Scientist: The target is a PadR family transcriptional regulator from Paenibacillus. The site is mostly helical, combining a stretch near the start of the chain with a long helix further along.

The target sequence is: MNTLAYGLLSLLSYSPDSGYDLMLKIQSCWPAKHSQIYPLLSQMESEGYVRHVLVTQTDKPDKKVYSITDKGRDALRAWLTVPANDPVIRDELILKVFAMDQGDPDDMKRQLELRINYCRDRVHWLDRKIEFYSSKEPPPSRGMRLLLERGRFATQSDLNWAEWALEQLQDES

The starting design, a 77-residue minibinder, is: MTRKEAAELHFKAMPGGNYSLSMVKDLLKRIDSDATKEEIVEAIAEYLKERGFGDEEEAKFNAELALEYPKYVKYRR

Structure prediction before any mutation:
Amino acid sequence: MNTLAYGLLSLLSYSPDSGYDLMLKIQSCWPAKHSQIYPLLSQMESEGYVRHVLVTQTDKPDKKVYSITDKGRDALRAWLTVPANDPVIRDELILKVFAMDQGDPDDMKRQLELRINYCRDRVHWLDRKIEFYSSKEPPPSRGMRLLLERGRFATQSDLNWAEWALEQLQDES
Amino acid sequence: MTRKEAAELHFKAMPGGNYSLSMVKDLLKRIDSDATKEEIVEAIAEYLKERGFGDEEEAKFNAELALEYPKYVKYRR
């Protein structure tokens, strides 16, 4: 099983879910395309890690709702003992910064301003979520709490860099 | 409501800050072009509950938060 498969098992360990909703939920920690999710669920089922039932929907075709099996839970537990791979980070803005001497400095200043605004909005959004969940009953899982804080740390770091970078460009003009 | 506005709301209401085209289309079906802020909040909260994104309290919180900092979302007061 690849990393995406273990991500799907992790979500299913909390509750059964459809492939559609799994695709939506996994986006929070592992970008995935629709074209990856359904074939992977089919393969995982053929190998005994998950199973599905058909659930009737009003005015829609039946949907497949997947559940983790005992074999799936054992695989998830074993995988959690394996060291994580190094992170891979893609950021289009970084590539634009690398190439900025080929363009207008005012365009780069605008790009940095957009990033700053995005980060400020996201830090505030994360602070609101962190505050809400700190008193929520039942409380969120420990993993969810750690990931909210990680998001806040990462966004603040990106904000600090973007503000510093914009200042460098304005000081040089 | 435009597709861009609905995508922004979906992005802000979701726990991970992401969206899909099908979710944006589903959200658009729930919101009239002349909806009030309260009607938009209710539509988003109901959508979140139906999709399993938390209980009633969570869904309402996330729906309200999504409208707190809109860039381009318009609604009738």
């Amino acid at each position: 099983m690849n990393t995406l498969a273990y991500g799907l098992l992790s979500l299913l360990s909390y509750s059964p879910d459809s492939g559609y909703d799994l695709m939506l939920k996994i986006q929070s920690c592992w970008p995935a395309k629709h074209s990856q999710i359904y074939p992977l669920l089919s393969q995982m089922e053929s190998e005994g890690y998950v199973r599905h039932v058909l659930v009737t929907q009003t005015d829609k075709p039946d949907k497949k709702v997947y559940s983790i099996t005992d074999k799936g839970r054992d695989a998830l537990r074993a995988w959690l003992t394996v060291p994580a791979n190094d992170p891979v980070i893609r950021d289009e803005l970084i590539l634009k910064v690398f190439a900025m001497d080929q363009g207008d400095p005012d365009d780069m200043k605008r790009q940095l301003e957009l990033r700053i605004n995005y980060c400020r909005d996201r830090v505030h959004w994360l602070d609101r979520k962190i505050e809400f969940y700190s008193s929520k009953e039942p409380p969120p899982s420990r993993g969810m709490r750690l990931l909210l804080e990680r998001g806040r740390f990462a966004t603040q770091s990106d904000l600090n860099w973007a503000e510093w970078a914009l200042e460098q460009l304005q000081d040089e003009s | 409501m435009t597709r861009k506005e609905a995508a922004e709301l979906h992005f802000k209401a979701m726990p991970g800050g992401n969206y899909s085209l099908s979710m944006v289309k589903d959200l658009l079906k729930r919101i009239d072009s002349d909806a009030t802020k309260e009607e938009i909040v209710e539509a988003i909260a109901e959508y979140l509950k139906e999709r399993g994104f938390g209980d009633e309290e969570e869904a309402k919180f996330n729906a309200e938060l999504a409208l707190e900092y809109p860039k381009y979302v318009k609604y009738r007061r």

How do they meet?

Colleague: Binder helix 4 lies against the target's W125, R128, K129 and F132, while binder helices 2 and 3 reach the patch around the target's Y20 and L24. All structures and changes in binding here are computed, not measured. Each round makes a mutation in the incumbent, the best design so far, and compares the two.

Scientist: The first mutation is F11W, in binder helix 1, where the phenylalanine rests against the target's Y118. What does a larger ring do?

Colleague: Predicted binding is about the same, so the incumbent stays. The tryptophan only grazes the target's Y118 and R122, which suggests its extra surface goes unused.

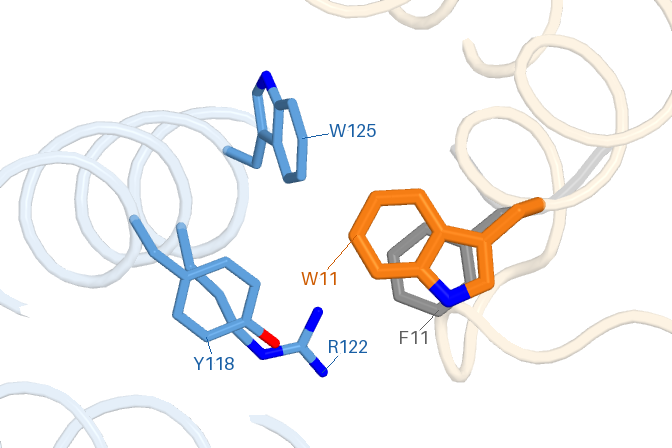
F11W beside the target's Y118, R122 and W125, with the old side chain gray, the new one orange and target residues blue. The close-ups each come from a single predicted structure, whose polar contacts are dashed; the discussion ignores those that don't recur across predictions.

Scientist: Binder E68, in helix 4, forms a salt bridge with the target's R128. How does E68Q fare?

Colleague: It scores level with the incumbent and is not kept. Glutamine hydrogen-bonds to R128, perhaps standing in for the charge pair. The salt bridge from binder K71 to target D121 also disappears.

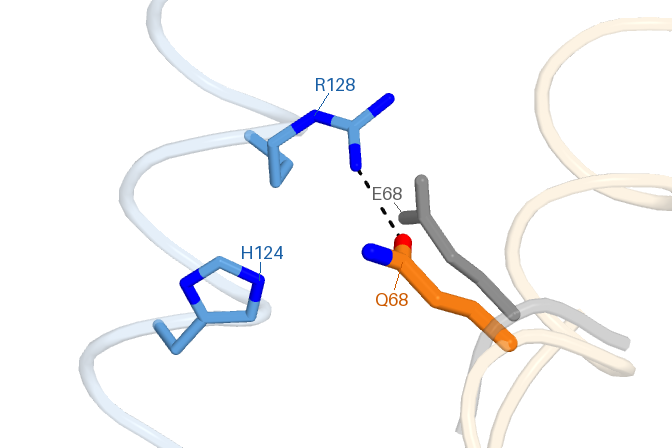
E68Q with the target's H124 and R128.

Scientist: In helix 3, binder R51 lies against the target's Y20 and pairs with its D21. What about R51N?

Colleague: Predicted affinity is essentially unchanged, and arginine stays. Asparagine touches the target's L24 instead, which may offset the lost contacts. Again binder K71 loses its bridge to target D121.

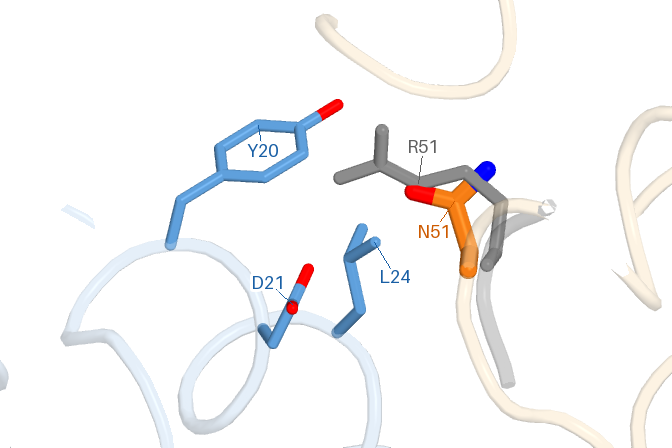
R51N with the target's Y20, D21 and L24.

Scientist: G17Y puts a ring on a binder loop glycine that only brushes the target's R122 and W125. What happens?

Colleague: The mutation is computed to be neutral and is set aside. Tyrosine merely skims the target's S28 and L147. Binder S20 gains a hydrogen bond to target Q27, and binder D26 meets target Y20, but these additions bring no evident benefit.

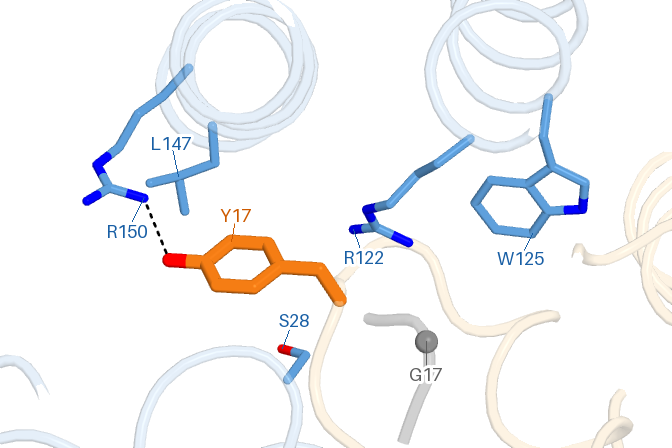
G17Y among the target's S28, R122, W125 and L147.

Scientist: Back at the binder glutamate that pairs with the target's R128, what does E68I do?

Colleague: It is predicted to bind about as well, so nothing is carried forward. Isoleucine hardly reaches R128. Binder Y72 gains contact with target D121 as binder K71 loses its bridge there, and binder E58 leaves target K136. The charge at position 68 appears dispensable.

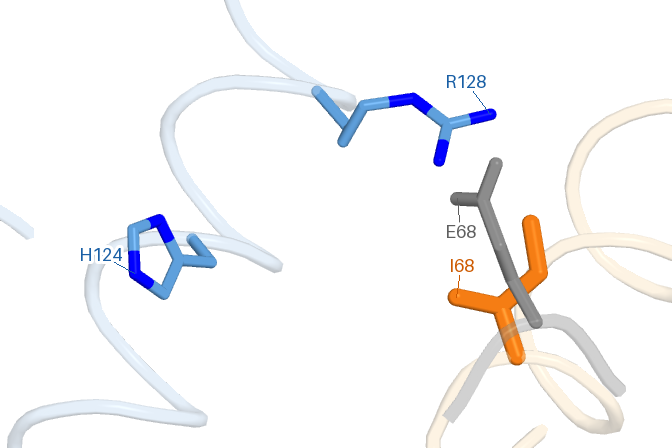
E68I near the target's H124 and R128.

Scientist: Binder L65, in helix 4, sits among the target's W125, R128 and K129. How does L65R compare?

Colleague: Predicted binding is weaker, and leucine stays. No reliable arrangement of the complex emerges, so the reason is an inference: a positive side chain is probably unwelcome beside an arginine and a lysine.

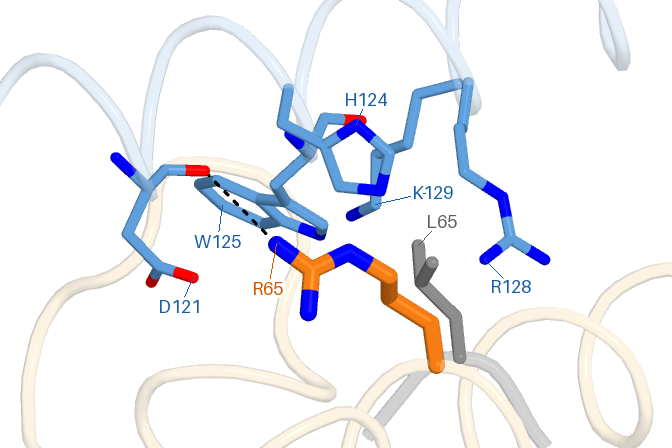
L65R with the target's W125, R128 and K129.

Scientist: E68W trades the binder's salt bridge to target R128 for a bulky aromatic. What is the result?

Colleague: There is no real change in predicted affinity, so the incumbent holds. Tryptophan leans on the target's H124, and the bridge from binder K71 to target D121 drops out. Position 68 seems to accept very different chemistries.

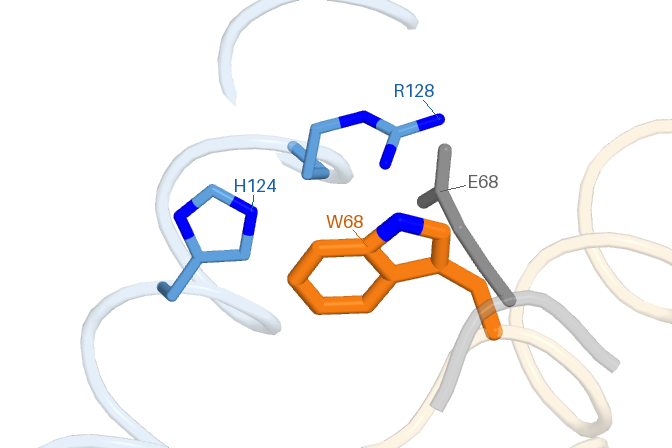
E68W beside the target's H124 and R128.

Scientist: K71L changes that binder loop lysine itself, the partner of the target's D121. How does it score?

Colleague: It scores above the incumbent and takes its place, so L71 is carried forward. The leucine makes no lasting contact with the target, and the contacts do not explain the gain.

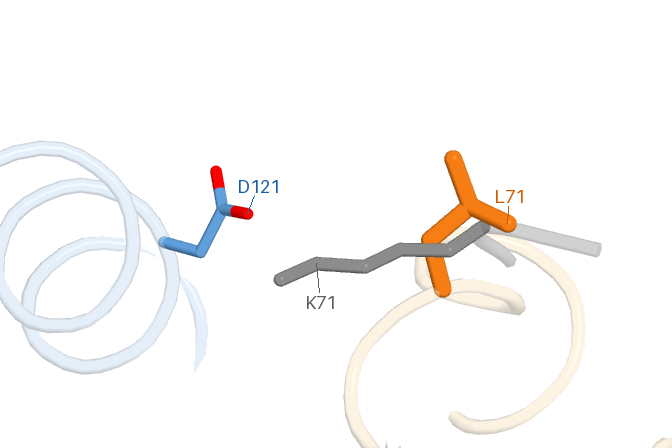
K71L with the target's D121.

Scientist: Next door in the loop, binder Y72 rests on the target's Y118. What does Y72F do?

Colleague: Predicted binding holds steady, and tyrosine is retained. Phenylalanine touches the target's Y118 and D121, suggesting that the ring suffices without its hydroxyl in this pose.

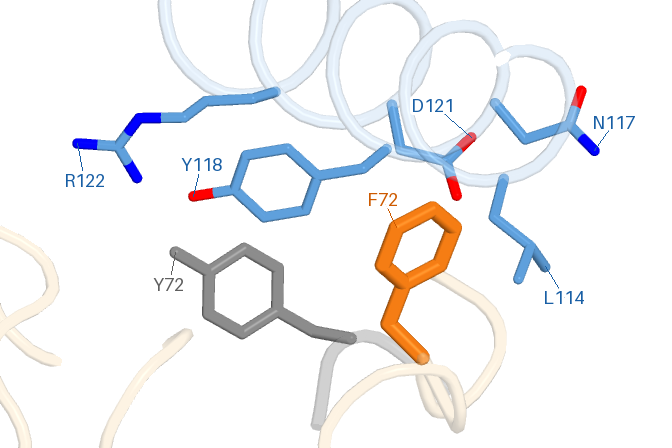
Y72F near the target's L114, Y118 and D121.

Scientist: L65W enlarges the binder leucine that contacts the target's W125, R128 and K129. How does that go?

Colleague: It is computed to be unfavorable and is dropped. Tryptophan lies against the target's H124 and W125, the binder shifts, and binder N62 loses its hydrogen bonds to target K129 and Y133. The ring is probably too bulky for the space leucine fills.

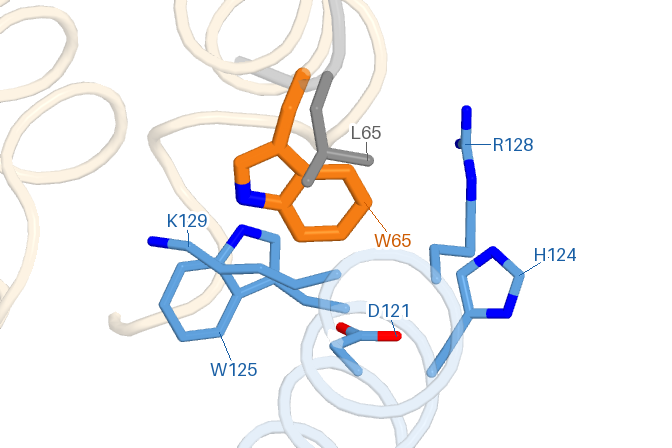
L65W among the target's H124, W125, R128 and K129.

Scientist: And L65Y, replacing the same leucine against the same target residues?

Colleague: Predicted affinity is lower, so leucine remains. Tyrosine hydrogen-bonds to the backbone of target W125 and touches that residue and R128, but no longer K129. Taken together, the substitutions suggest that this spot suits a compact, nonpolar side chain.

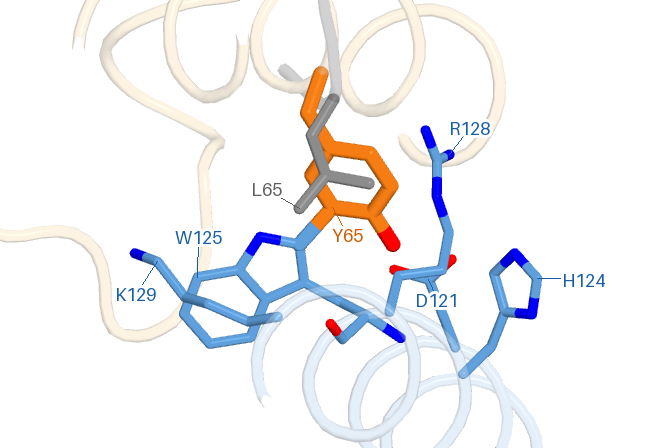
L65Y with the target's W125, R128 and K129.

Scientist: R77W alters the binder's C-terminal residue, which has no stable contact with the target. Does it matter?

Colleague: It scores about even with the incumbent and is not adopted. Tryptophan finds no steady partner either, presumably because this tail lies outside the interface.

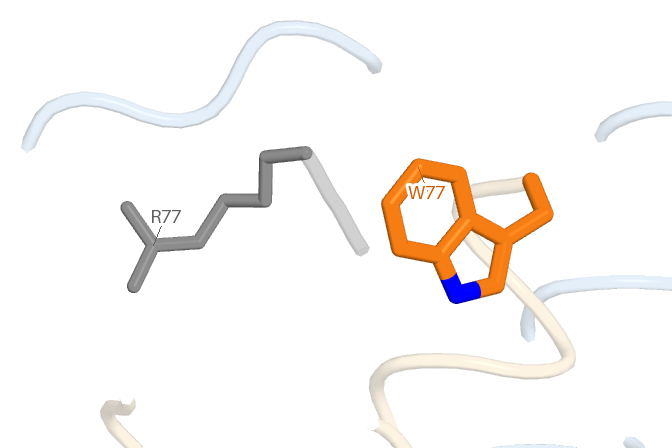
R77W with the old binder laid onto the new pose and no target residue close enough to draw.

Scientist: In the incumbent, binder loop residue Y69 touches the target's H124 and hydrogen-bonds to it. What about Y69N?

Colleague: That design is predicted to bind worse and is discarded. Asparagine contacts the target's W125 as the binder moves. Binder F11 and P15 meet target L24 and S28 respectively, and binder G16 forms a backbone hydrogen bond with target Q27. However, binder N18 leaves Q27, binder S22 leaves target Y20, and binder E57 loses its salt bridge to target K136. The tyrosine may help seat the binder.

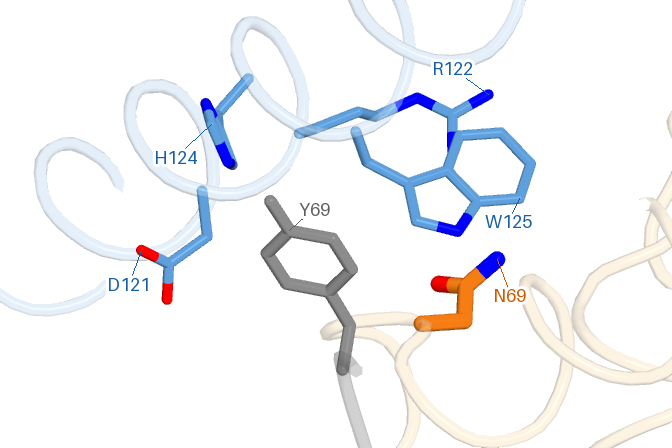
Y69N beside the target's R122, H124 and W125.

Scientist: Binder F61, in helix 4, lies against the target's R128, K129 and F132. What follows from F61Q?

Colleague: Weaker predicted binding, so phenylalanine stays. The binder has no dependable placement. A polar amide probably cannot replace a ring nestled against F132 and the hydrocarbon stems of the two basic residues.

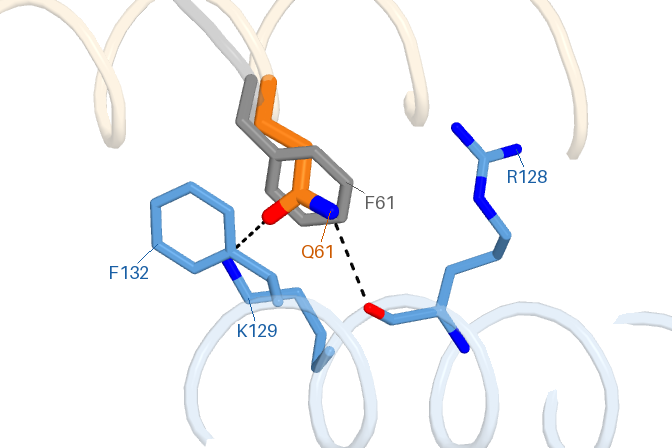
F61Q with the target's R128, K129 and F132.

Scientist: R51E reverses the charge of the binder arginine that contacts the target's Y20 and D21. Where does it land?

Colleague: It scores below the incumbent and is rejected, with its pose left uncertain. Since neutral asparagine is tolerated here, repulsion from D21 is a likelier cause than simply losing the salt bridge.

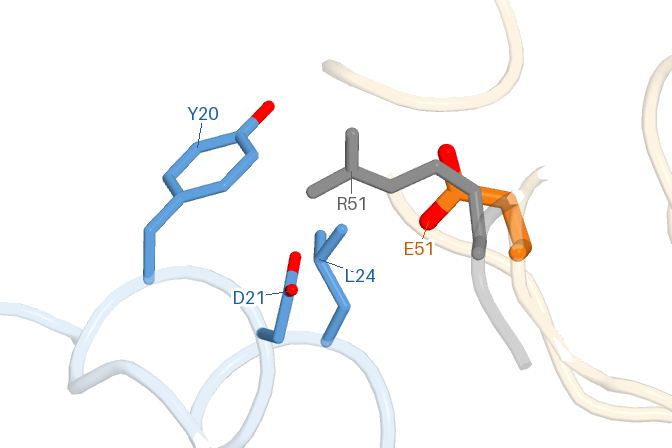
R51E near the target's Y20, D21 and L24.

Scientist: F61A puts a methyl group where the binder's ring meets the target's R128, K129 and F132. How does it fare?

Colleague: Predicted affinity is lower, and the incumbent stands. Again no trustworthy pose appears. With both alanine and glutamine falling short, the position seems to need a large hydrophobic surface.

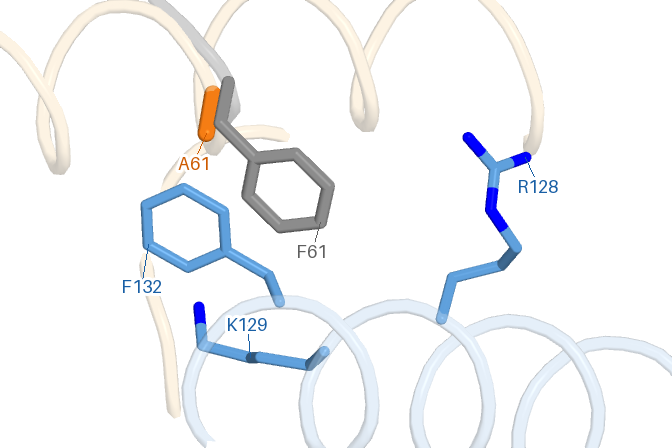
F61A beside the target's R128, K129 and F132.

Scientist: Binder D55, in the loop before helix 4, forms a salt bridge with the target's K136. What does D55Y do?

Colleague: Predicted binding is far weaker, so aspartate is kept. The complex cannot be placed with confidence. The lost charge pair may be responsible, though aspartate might also shape the turn into the helix.

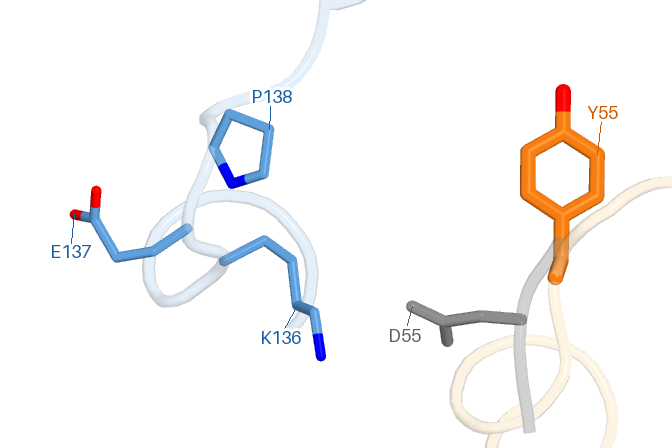
D55Y with the target's K136, E137 and P138.

Scientist: Binder P15, in helix 1, has no persistent contact with the target. What about P15H?

Colleague: Predicted binding is far stronger, and this design becomes the incumbent. Histidine rests on the target's L24 and hydrogen-bonds to its backbone. The pose shifts: binder A13 meets target W125, binder M23 meets the target's own M23, and the backbone of binder L65 hydrogen-bonds to W125. In exchange, binder S22 leaves target Y20, binder F61 leaves target R128, and binder E57 loses its bridge to target K136. Histidine can donate a hydrogen bond where proline cannot, so it plausibly adds an anchor, though the repositioning may contribute too.

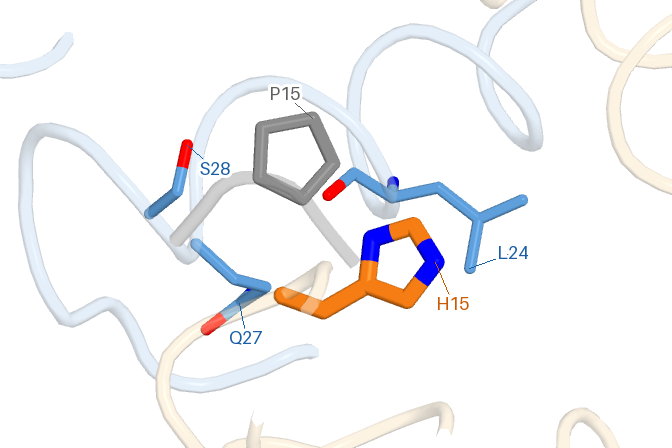
P15H near the target's L24, Q27 and S28, with the old binder laid onto the new pose.

Scientist: Which design comes out best overall?

Colleague: The one carrying K71L and P15H. It is predicted to bind far better than the starting design, and its interface is modelled with confidence.

Its sequence is: MTRKEAAELHFKAMHGGNYSLSMVKDLLKRIDSDATKEEIVEAIAEYLKERGFGDEEEAKFNAELALEYPLYVKYRR

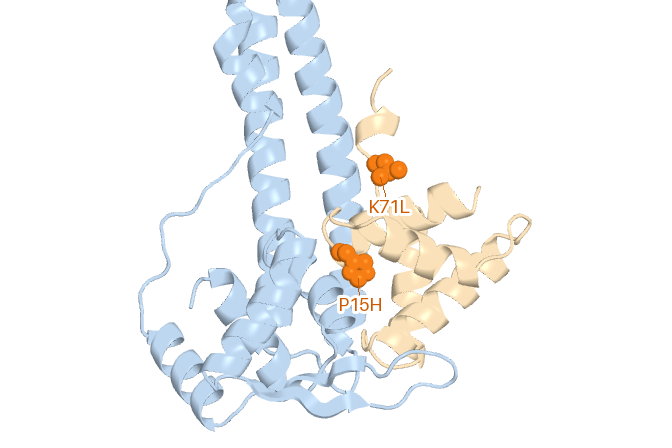
The whole final complex, with the target pale blue, the binder pale orange and the side chains changed by K71L and P15H as orange spheres.

Scientist: So what does this target want from a binder?

Colleague: On the target's long helix, from W125 to F132, the predictions favor well-fitted hydrophobic side chains: an aromatic ring at binder position 61 and leucine at 65. They also favor keeping binder D55 opposite target K136, and binder Y69, which in the final pose lies on target W125 and hydrogen-bonds to target R122. At the other patch they favor histidine at binder position 15, reaching the backbone of target L24. Leucine is preferred to lysine at binder position 71, for reasons that remain unclear.

They disfavor a small or polar residue at binder position 61, arginine or a large ring at 65, a negative charge at 51, tyrosine at 55 and asparagine at 69. Binder positions 11, 17, 68, 72 and 77 tolerate the mutations tried, without gain. Salt bridges are best judged individually: those from binder positions 51, 68 and 71 can go at no predicted cost, while the predictions strongly favor aspartate over tyrosine at 55.